# Refining a minibinder against the thioesterase YigI

The target is the bacterial medium/long-chain acyl-CoA thioesterase YigI.

Target sequence: MVKFQPTDLHFEARVRSSFEKQGVMATIGAHLIKVVPGEVEIEFPYSLSLSQQNGYIHAGVMTTVVDSACGYAAYTLMPVEAEVLTIEYKVNFMSPAVGEIFKGSGKVVKAGRNITVCAGDVIAVANGKEKVVATMLATMIAVRT

Starting binder sequence: MSVELDEDIKEEIRENIDETVEELKEVNEEKAEEYPGDESEEIAAVLERMAKDYKEGMLRLIQ

Predicted complex (target, then binder):
Amino acid sequence: MVKFQPTDLHFEARVRSSFEKQGVMATIGAHLIKVVPGEVEIEFPYSLSLSQQNGYIHAGVMTTVVDSACGYAAYTLMPVEAEVLTIEYKVNFMSPAVGEIFKGSGKVVKAGRNITVCAGDVIAVANGKEKVVATMLATMIAVRT
Amino acid sequence: MSVELDEDIKEEIRENIDETVEELKEVNEEKAEEYPGDESEEIAAVLERMAKDYKEGMLRLIQ
Repeated sequence: MVKFQPTDLHFEARVRSSFEKQGVMATIGAHLIKVVPGEVEIEFPYSLSLSQQNGYIHAGVMTTVVDSACGYAAYTLMPVEAEVLTIEYKVNFMSPAVGEIFKGSGKVVKAGRNITVCAGDVIAVANGKEKVVATMLATMIAVRT
Repeated sequence: MSVELDEDIKEEIRENIDETVEELKEVNEEKAEEYPGDESEEIAAVLERMAKDYKEGMLRLIQ
């Protein structure tokens, strides 16, 4: 397992401040449950308002959360002047999203100068059991202003 | 979104694409092993395909 060092010692505060500004996260009811160098986890509860026509959590909702988890995982390693942007991802939905709680986990795989590659999972929690229902591979870019 | 992929970014992708694929294989193996039996096999297959797609996508992107 690769261990990462943050470029900015205040990486957690930057992540939390940025997360608070995402209106979509409030709509989903999502919150940060882990912020460490190279790894971020976001949790949200099941809600019928987030479901697709068969009652499962909508693919778009899962994607929104895990994309943000990957982006923030990369962001924990970026300098203070950079903003993180996703330039591409692929997500595979492997099981119906059934559960009471869902977690989006993002982890840095490779950190470069401008490009960071992240792997993510969406994990459904039902009756104390965890199951991976989706997985993401994403590429992030650091944008400096 | 309008992100310009200038030559510096393309060169970084070009320099690191093979190393990134190798790191993905290692990460993917560890990740799949965290899950039981047949779930582990399903996850491993998905992750392997995603690593192959990453390389192909990056090669197109840096043309």

However believable they look, the structures and binding effects described here are computed, and none has been measured.

## The binder's two helices

Trial 1 makes the change Tyr54Phe in the binder's second helix, where the tyrosine rests against Val117 and Leu137 in the target's strands. Predicted affinity holds steady, and the starting design remains the incumbent, the best so far. Phenylalanine keeps the same partners, which suggests that these aliphatic side chains need only the ring and gain little from the hydroxyl.

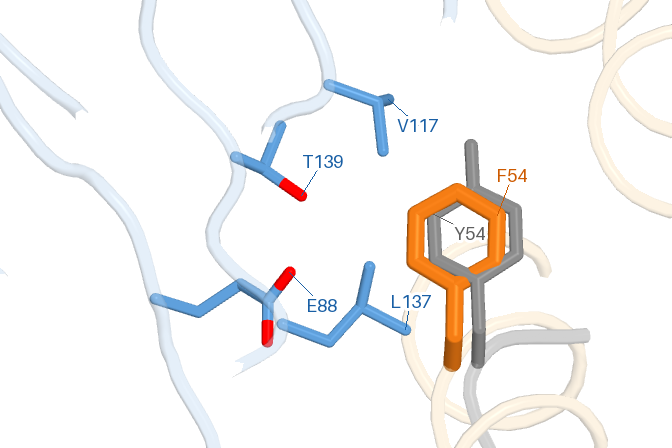
Tyr54Phe is shown with target Glu88, Val117, Leu137 and Thr139, with the old side chain in gray, the new one in orange and the target's residues in blue. Only one of the repeated predictions is pictured each time, with dashes for its possible hydrogen bonds; the text follows the consensus of the predictions, so the two can differ.

Trial 2 combines Glu12Met, Thr20Glu and Leu24Met in the first helix. Glu12 lies along the target's Gly112 to Ile115 segment, hydrogen bonding to Asn114 and to the backbone from Arg113 to Ile115. Thr20 touches target Val117, and Leu24 meets Val109 and Leu137. The variant comes out behind in the prediction and is dropped. It has no reliably modelled position on the target. Lost hydrogen bonds or a charge beside a valine could be responsible, but the trial cannot separate the three changes.

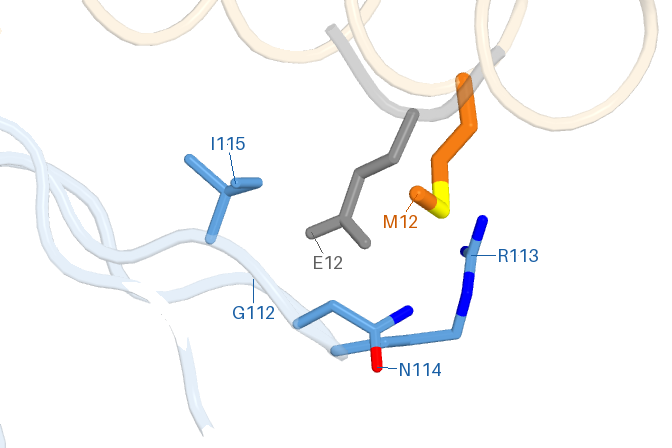
Glu12Met is shown with target Gly112, Arg113, Asn114 and Ile115, with the variant superimposed on the earlier design's pose.

Trial 3 tests Val27Ala, shortening a first-helix side chain that leans on target Val109. Predicted affinity rises, and this becomes the incumbent. Alanine only grazes Val109, while binder Thr20 picks up target Lys110 and a few contacts elsewhere lapse. The contacts do not explain the gain, though alanine generally suits a helix better than the beta-branched valine does.

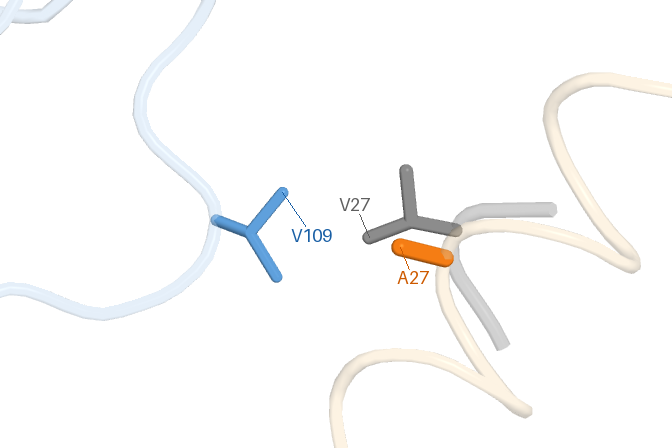
Val27Ala is shown beside target Val109.

## Position 50 and the surrounding helical faces

In trial 4 the change is Met50Gln, in the second helix. The methionine spreads across target Lys90, Asn92, Thr135, Met136 and Leu137. The swap is predicted to be tolerated but brings no advantage, so the incumbent stays. Glutamine retains Leu137 and forms hydrogen bonds to Asn92 and the backbone of Thr135. On this partly polar patch, those bonds plausibly make up for the lost packing.

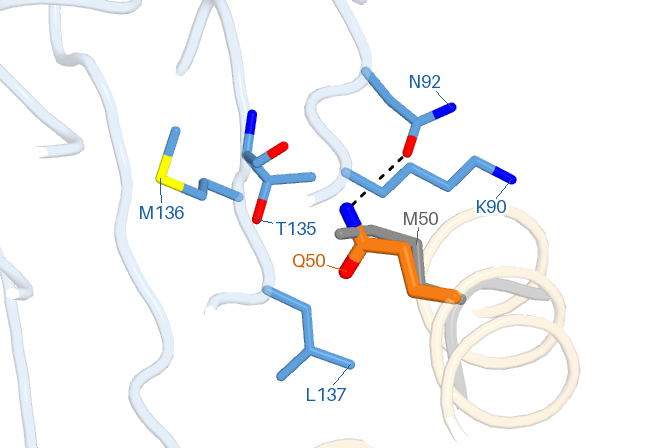
Met50Gln is shown among target Lys90, Asn92, Thr135, Met136 and Leu137.

Trial 5 brings together Asp8His, Ile13Phe and Tyr35Phe. In the first helix, Asp8 has no lasting partner and Ile13 sits against target Ile115. Tyr35, in the loop between the helices, touches target Val132. Predicted affinity falls, and the changes are discarded. The binder's placement becomes uncertain, leaving no new contacts to interpret. A ring at position 13 might crowd Ile115, but any of the three could be at fault.

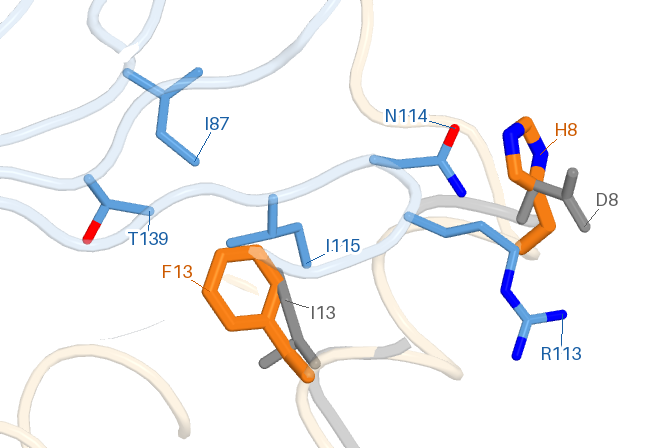
Ile13Phe and Asp8His are shown with target Ile87, Arg113, Asn114, Ile115 and Thr139.

Trial 6 pairs Met50Gln with Asp8Glu and Ile43Ala. Met50 covers the patch around target Asn92 and Leu137, Asp8 is unengaged, and Ile43 in the second helix contacts target Met94 and Val132. This design comes out far ahead in the prediction, and all three changes are carried forward.

Gln50 makes the same hydrogen bonds as before, Glu8 just reaches target Arg113 and Asn114, and Ala43 brushes Met94. Binder Tyr35 now meets Met94 too, and binder Lys31 bonds to the backbone of target Gly120. The smaller residue at 43 may let this end settle closer, while the longer acid at 8 may benefit from the arginine's charge. Since Met50Gln alone was neutral, the gain seems to need at least one of its companions.

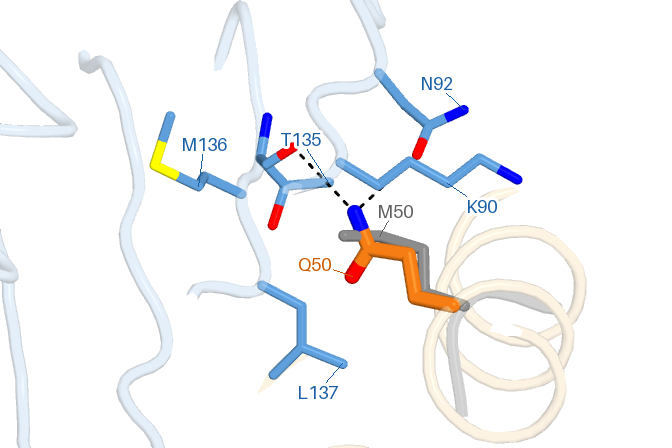
Met50Gln is shown with target Lys90, Asn92, Thr135, Met136 and Leu137.

Trial 7 makes Ala51Val and Gly57Glu in the second helix, where the old residues lightly touch target Leu137 and Glu88, respectively. The pair is predicted to be advantageous and joins the incumbent. Both new side chains still make only glancing contact, but binder Leu24 gains target Val117 and Gln50 gains Lys90. Replacing a flexible glycine may steady the helix enough to offset placing an acid near Glu88, although neither change is tested alone.

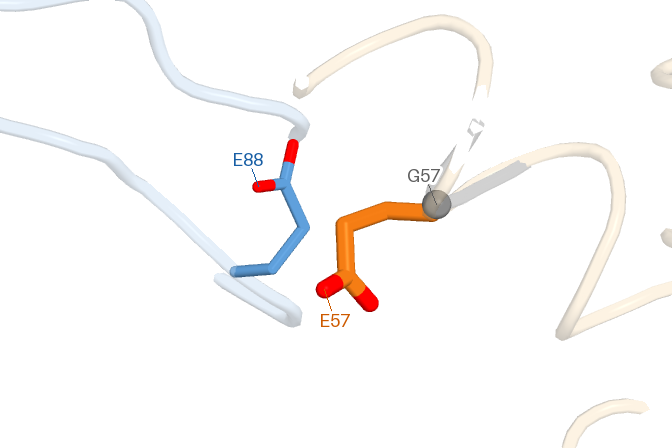
Gly57Glu is shown beside target Glu88.

## The binder's loops and the contacts along the strands

Trial 8 alters the binder's loops with Ser2Ala, Leu5Phe and Tyr35Asn. Ser2 has no steady partner, Leu5 skims target Ile87, and Tyr35 lies against Met94 and Val132. Predicted affinity falls sharply, so the incumbent stands. Ala2 stays free and Phe5 presses on Ile87, but Asn35 loses hold of the target. Binder Ile13 also leaves Ile115, Leu24 leaves Val117, and Lys31 loses its bond to Gly120. Removing the ring from a hydrophobic patch is a likely cause, though Phe5 could also be shifting the binder.

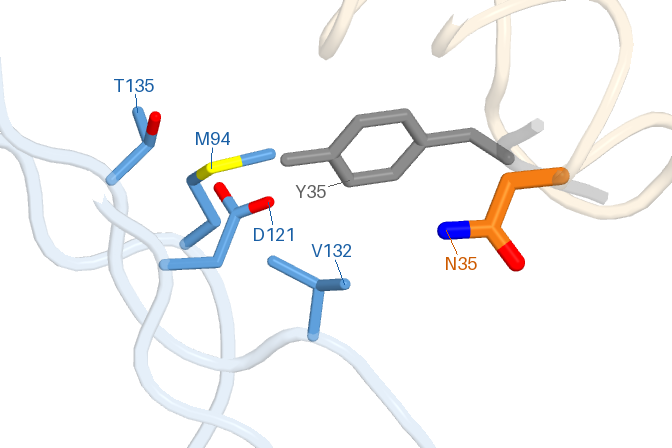
Tyr35Asn is shown with target Met94, Asp121, Val132 and Thr135.

Trial 9 tests Met58Asn late in the second helix, where methionine lies across target Glu88 and Thr139. The change is predicted to be very damaging and is not kept. Asparagine hydrogen bonds to Glu88 but gives up Thr139, and binder Gln50 loses Lys90. A new hydrogen bond must compete with water, and here it apparently cannot replace the coverage of a long nonpolar chain.

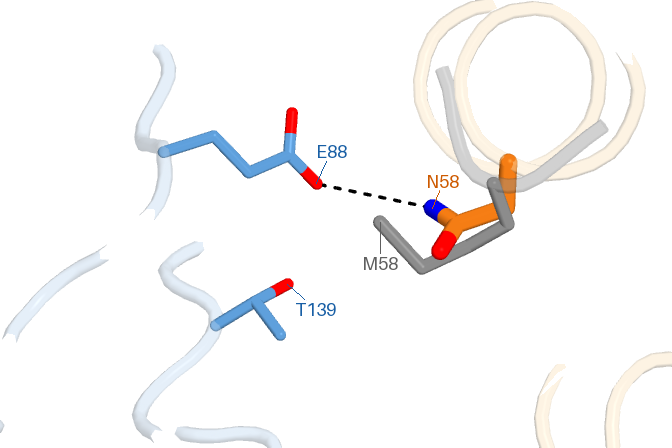
Met58Asn is shown with target Glu88 and Thr139.

Trial 10 returns to the first helix with Thr20Ile. The threonine nestles against target Lys110 and Val117. The variant lands far behind in the prediction and is set aside. Though larger and more hydrophobic, isoleucine makes weaker contact with both. Binder Glu12 loses its bond to the Ile115 backbone and Met58 loses Thr139, while Tyr54 gains Glu88. The extra bulk probably nudges the binder out of its seat.

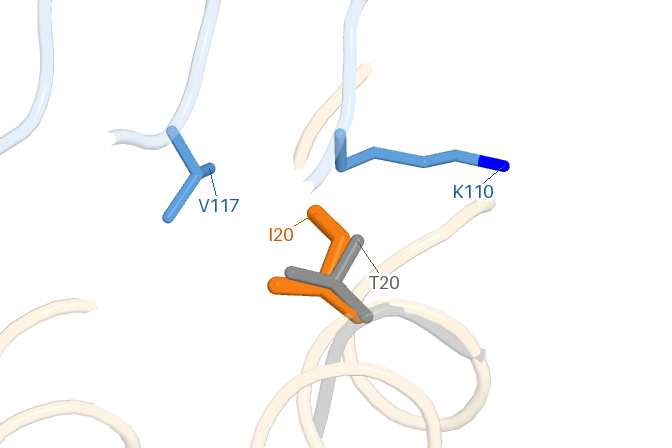
Thr20Ile is shown with target Lys110 and Val117.

## The target's Arg113 loop and Asn92 patch

Trial 11 makes Glu12Met by itself, replacing the glutamate that hydrogen bonds to target Asn114 and the backbone from Arg113 to Ile115. Predicted affinity drops steeply, and the incumbent is retained. No dependable binding arrangement emerges. A carboxylate can accept hydrogen bonds from a run of backbone NH groups in a way methionine cannot, so Glu12 appears to anchor the binder. This change may also have been enough to cause the loss in trial 2.

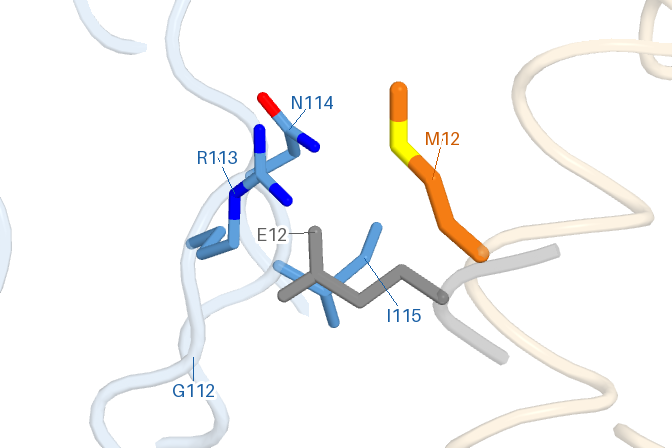
Glu12Met is shown with target Gly112, Arg113, Asn114 and Ile115.

Trial 12 combines Ser2Trp, Glu8Lys and Gln50Phe. Ser2 is free, Glu8 by now forms a salt bridge with target Arg113, and Gln50 bonds to Asn92 and the Thr135 backbone while touching Lys90 and Leu137. The set is predicted to be highly damaging and is discarded. Trp2 grazes target Leu85, and Lys8 loses the salt bridge, just brushing Asn114. Phe50 covers Lys90 to Asn92 and Thr135 to Leu137 without hydrogen bonds. The charge reversal and the covering of polar groups by a rigid ring are both plausible costs.

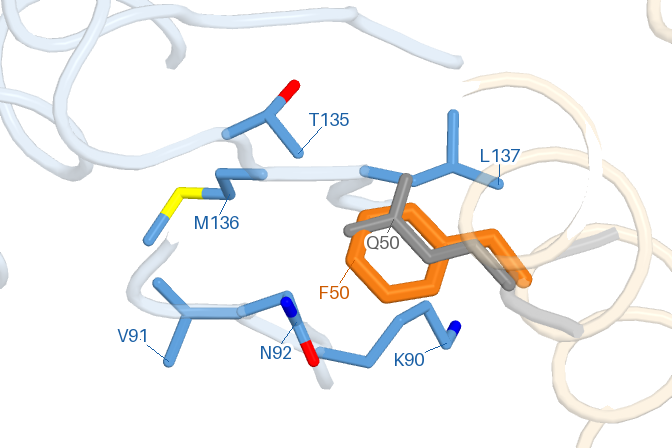
Gln50Phe is shown with target Lys90, Val91, Asn92, Thr135, Met136 and Leu137.

## Around the target's Leu137 and Met94

Trial 13 tests Asn28Gln at a first-helix position with no persistent target contact. The variant comes out ahead in the prediction and becomes the incumbent. Glutamine just reaches target Leu137, while binder Tyr54 loses that contact. This exchange hardly explains the gain, which may owe more to glutamine's greater preference for helices.

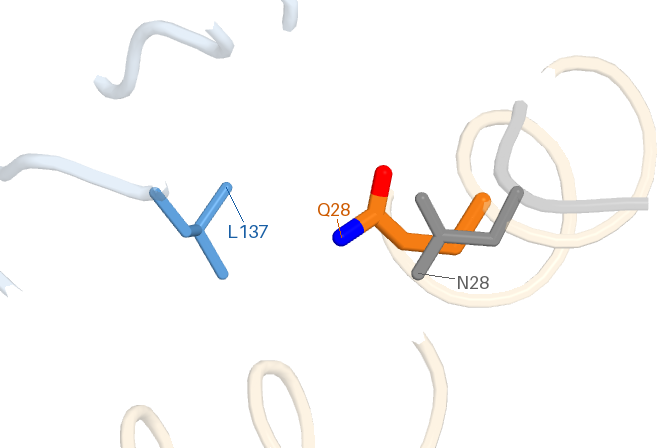
Asn28Gln is shown beside target Leu137.

In trial 14, Gln50Ser shortens the side chain that bonds to target Asn92 and the Thr135 backbone and rests on Lys90 and Leu137. Predicted affinity falls a long way, and glutamine stays. Serine makes only faint contact with Asn92 and Leu137 and forms neither bond. Binder Lys31 also loses its bond to Thr135 and Met58 leaves Thr139, despite some new contacts elsewhere. Since methionine and glutamine performed alike, the site seems to need a long, flexible side chain more than polarity as such.

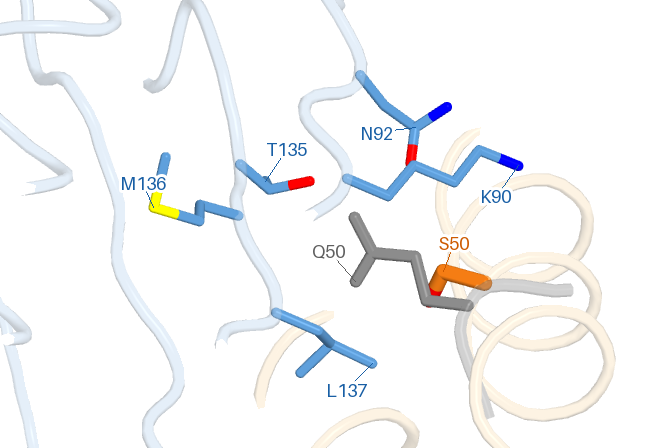
Gln50Ser is shown with target Lys90, Asn92, Thr135, Met136 and Leu137.

Trial 15 makes Val46Ile and Glu48Asp in the second helix. Val46 contacts target Asn92 and Met94, while Glu48 has no regular partner. Predicted affinity is essentially unchanged, and so is the incumbent. Isoleucine keeps valine's contacts and Asp48 remains unengaged, suggesting that position 46 has room for an extra carbon but little use for it.

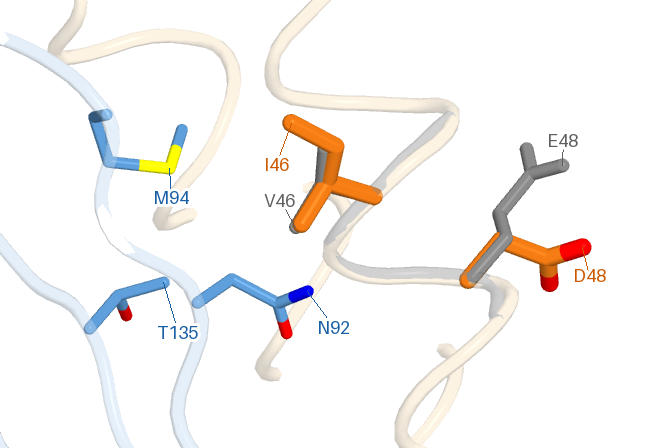
Val46Ile and Glu48Asp are shown with target Asn92, Met94 and Thr135.

Trial 16 joins Val46Ile to Tyr54Phe. Val46 sits against target Asn92 and Met94, and Tyr54 against Val117. The pair is predicted to be tolerated, with no gain, and is not adopted. Both replacements keep the same partners, consistent with sites that accept similar shapes.

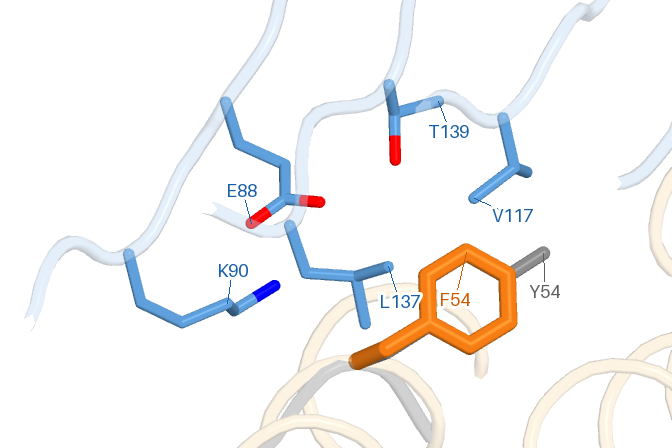
Tyr54Phe is shown with target Glu88, Lys90, Val117, Leu137 and Thr139.

## The assembled interface

The best design is the one from trial 13, which carries Asp8Glu, Val27Ala, Asn28Gln, Ile43Ala, Met50Gln, Ala51Val and Gly57Glu. It comes out far ahead of the starting design in the prediction, and its interface is modelled with confidence.

Final binder sequence: MSVELDEEIKEEIRENIDETVEELKEAQEEKAEEYPGDESEEAAAVLERQVKDYKEEMLRLIQ

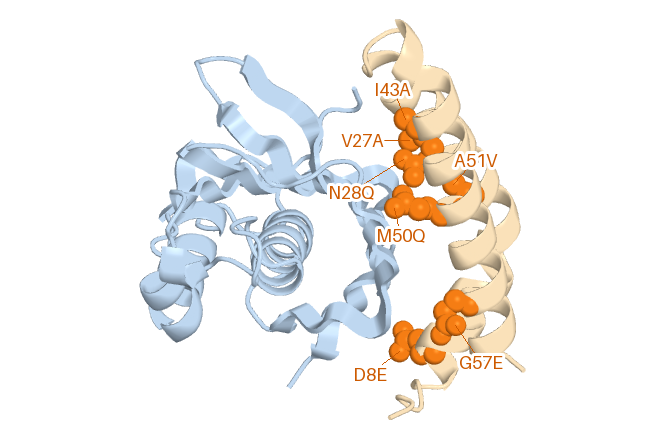
The final complex is shown with the target in pale blue, the binder in pale orange and the side chains that differ from the start as orange spheres.

For the target's Arg113 loop, the predictions favor acidic binder residues: above all Glu12 against the backbone, with Glu8 pairing with the arginine. Further salt bridges, whose contributions are untested, join binder Glu19 and Glu23 to target Lys110, Lys31 to Asp121, and Glu39 to Lys131.

Across the target's strands, the predictions favor closely fitted side chains. Binder Ile9 and Ile13 cover Ile115, and Leu24 covers Val109, Val117 and Leu137. Position 20 prefers threonine to isoleucine, and position 58 prefers methionine to asparagine. Position 50 needs the reach of glutamine or methionine to span Asn92 to Leu137. Valine or isoleucine serves at 46, and either tyrosine or phenylalanine at 54. Tyr35 looks worth keeping against Met94 and Val132, though it is never changed alone. At the margins, helix-friendly residues such as Ala27 and Gln28 do well with little direct contact.

The predictions argue most clearly against removing the carboxylate at 12, adding bulk at 20, or putting short polar residues at 50 or 58. Less directly, they also discourage a positive charge at 8, facing the target's Arg113.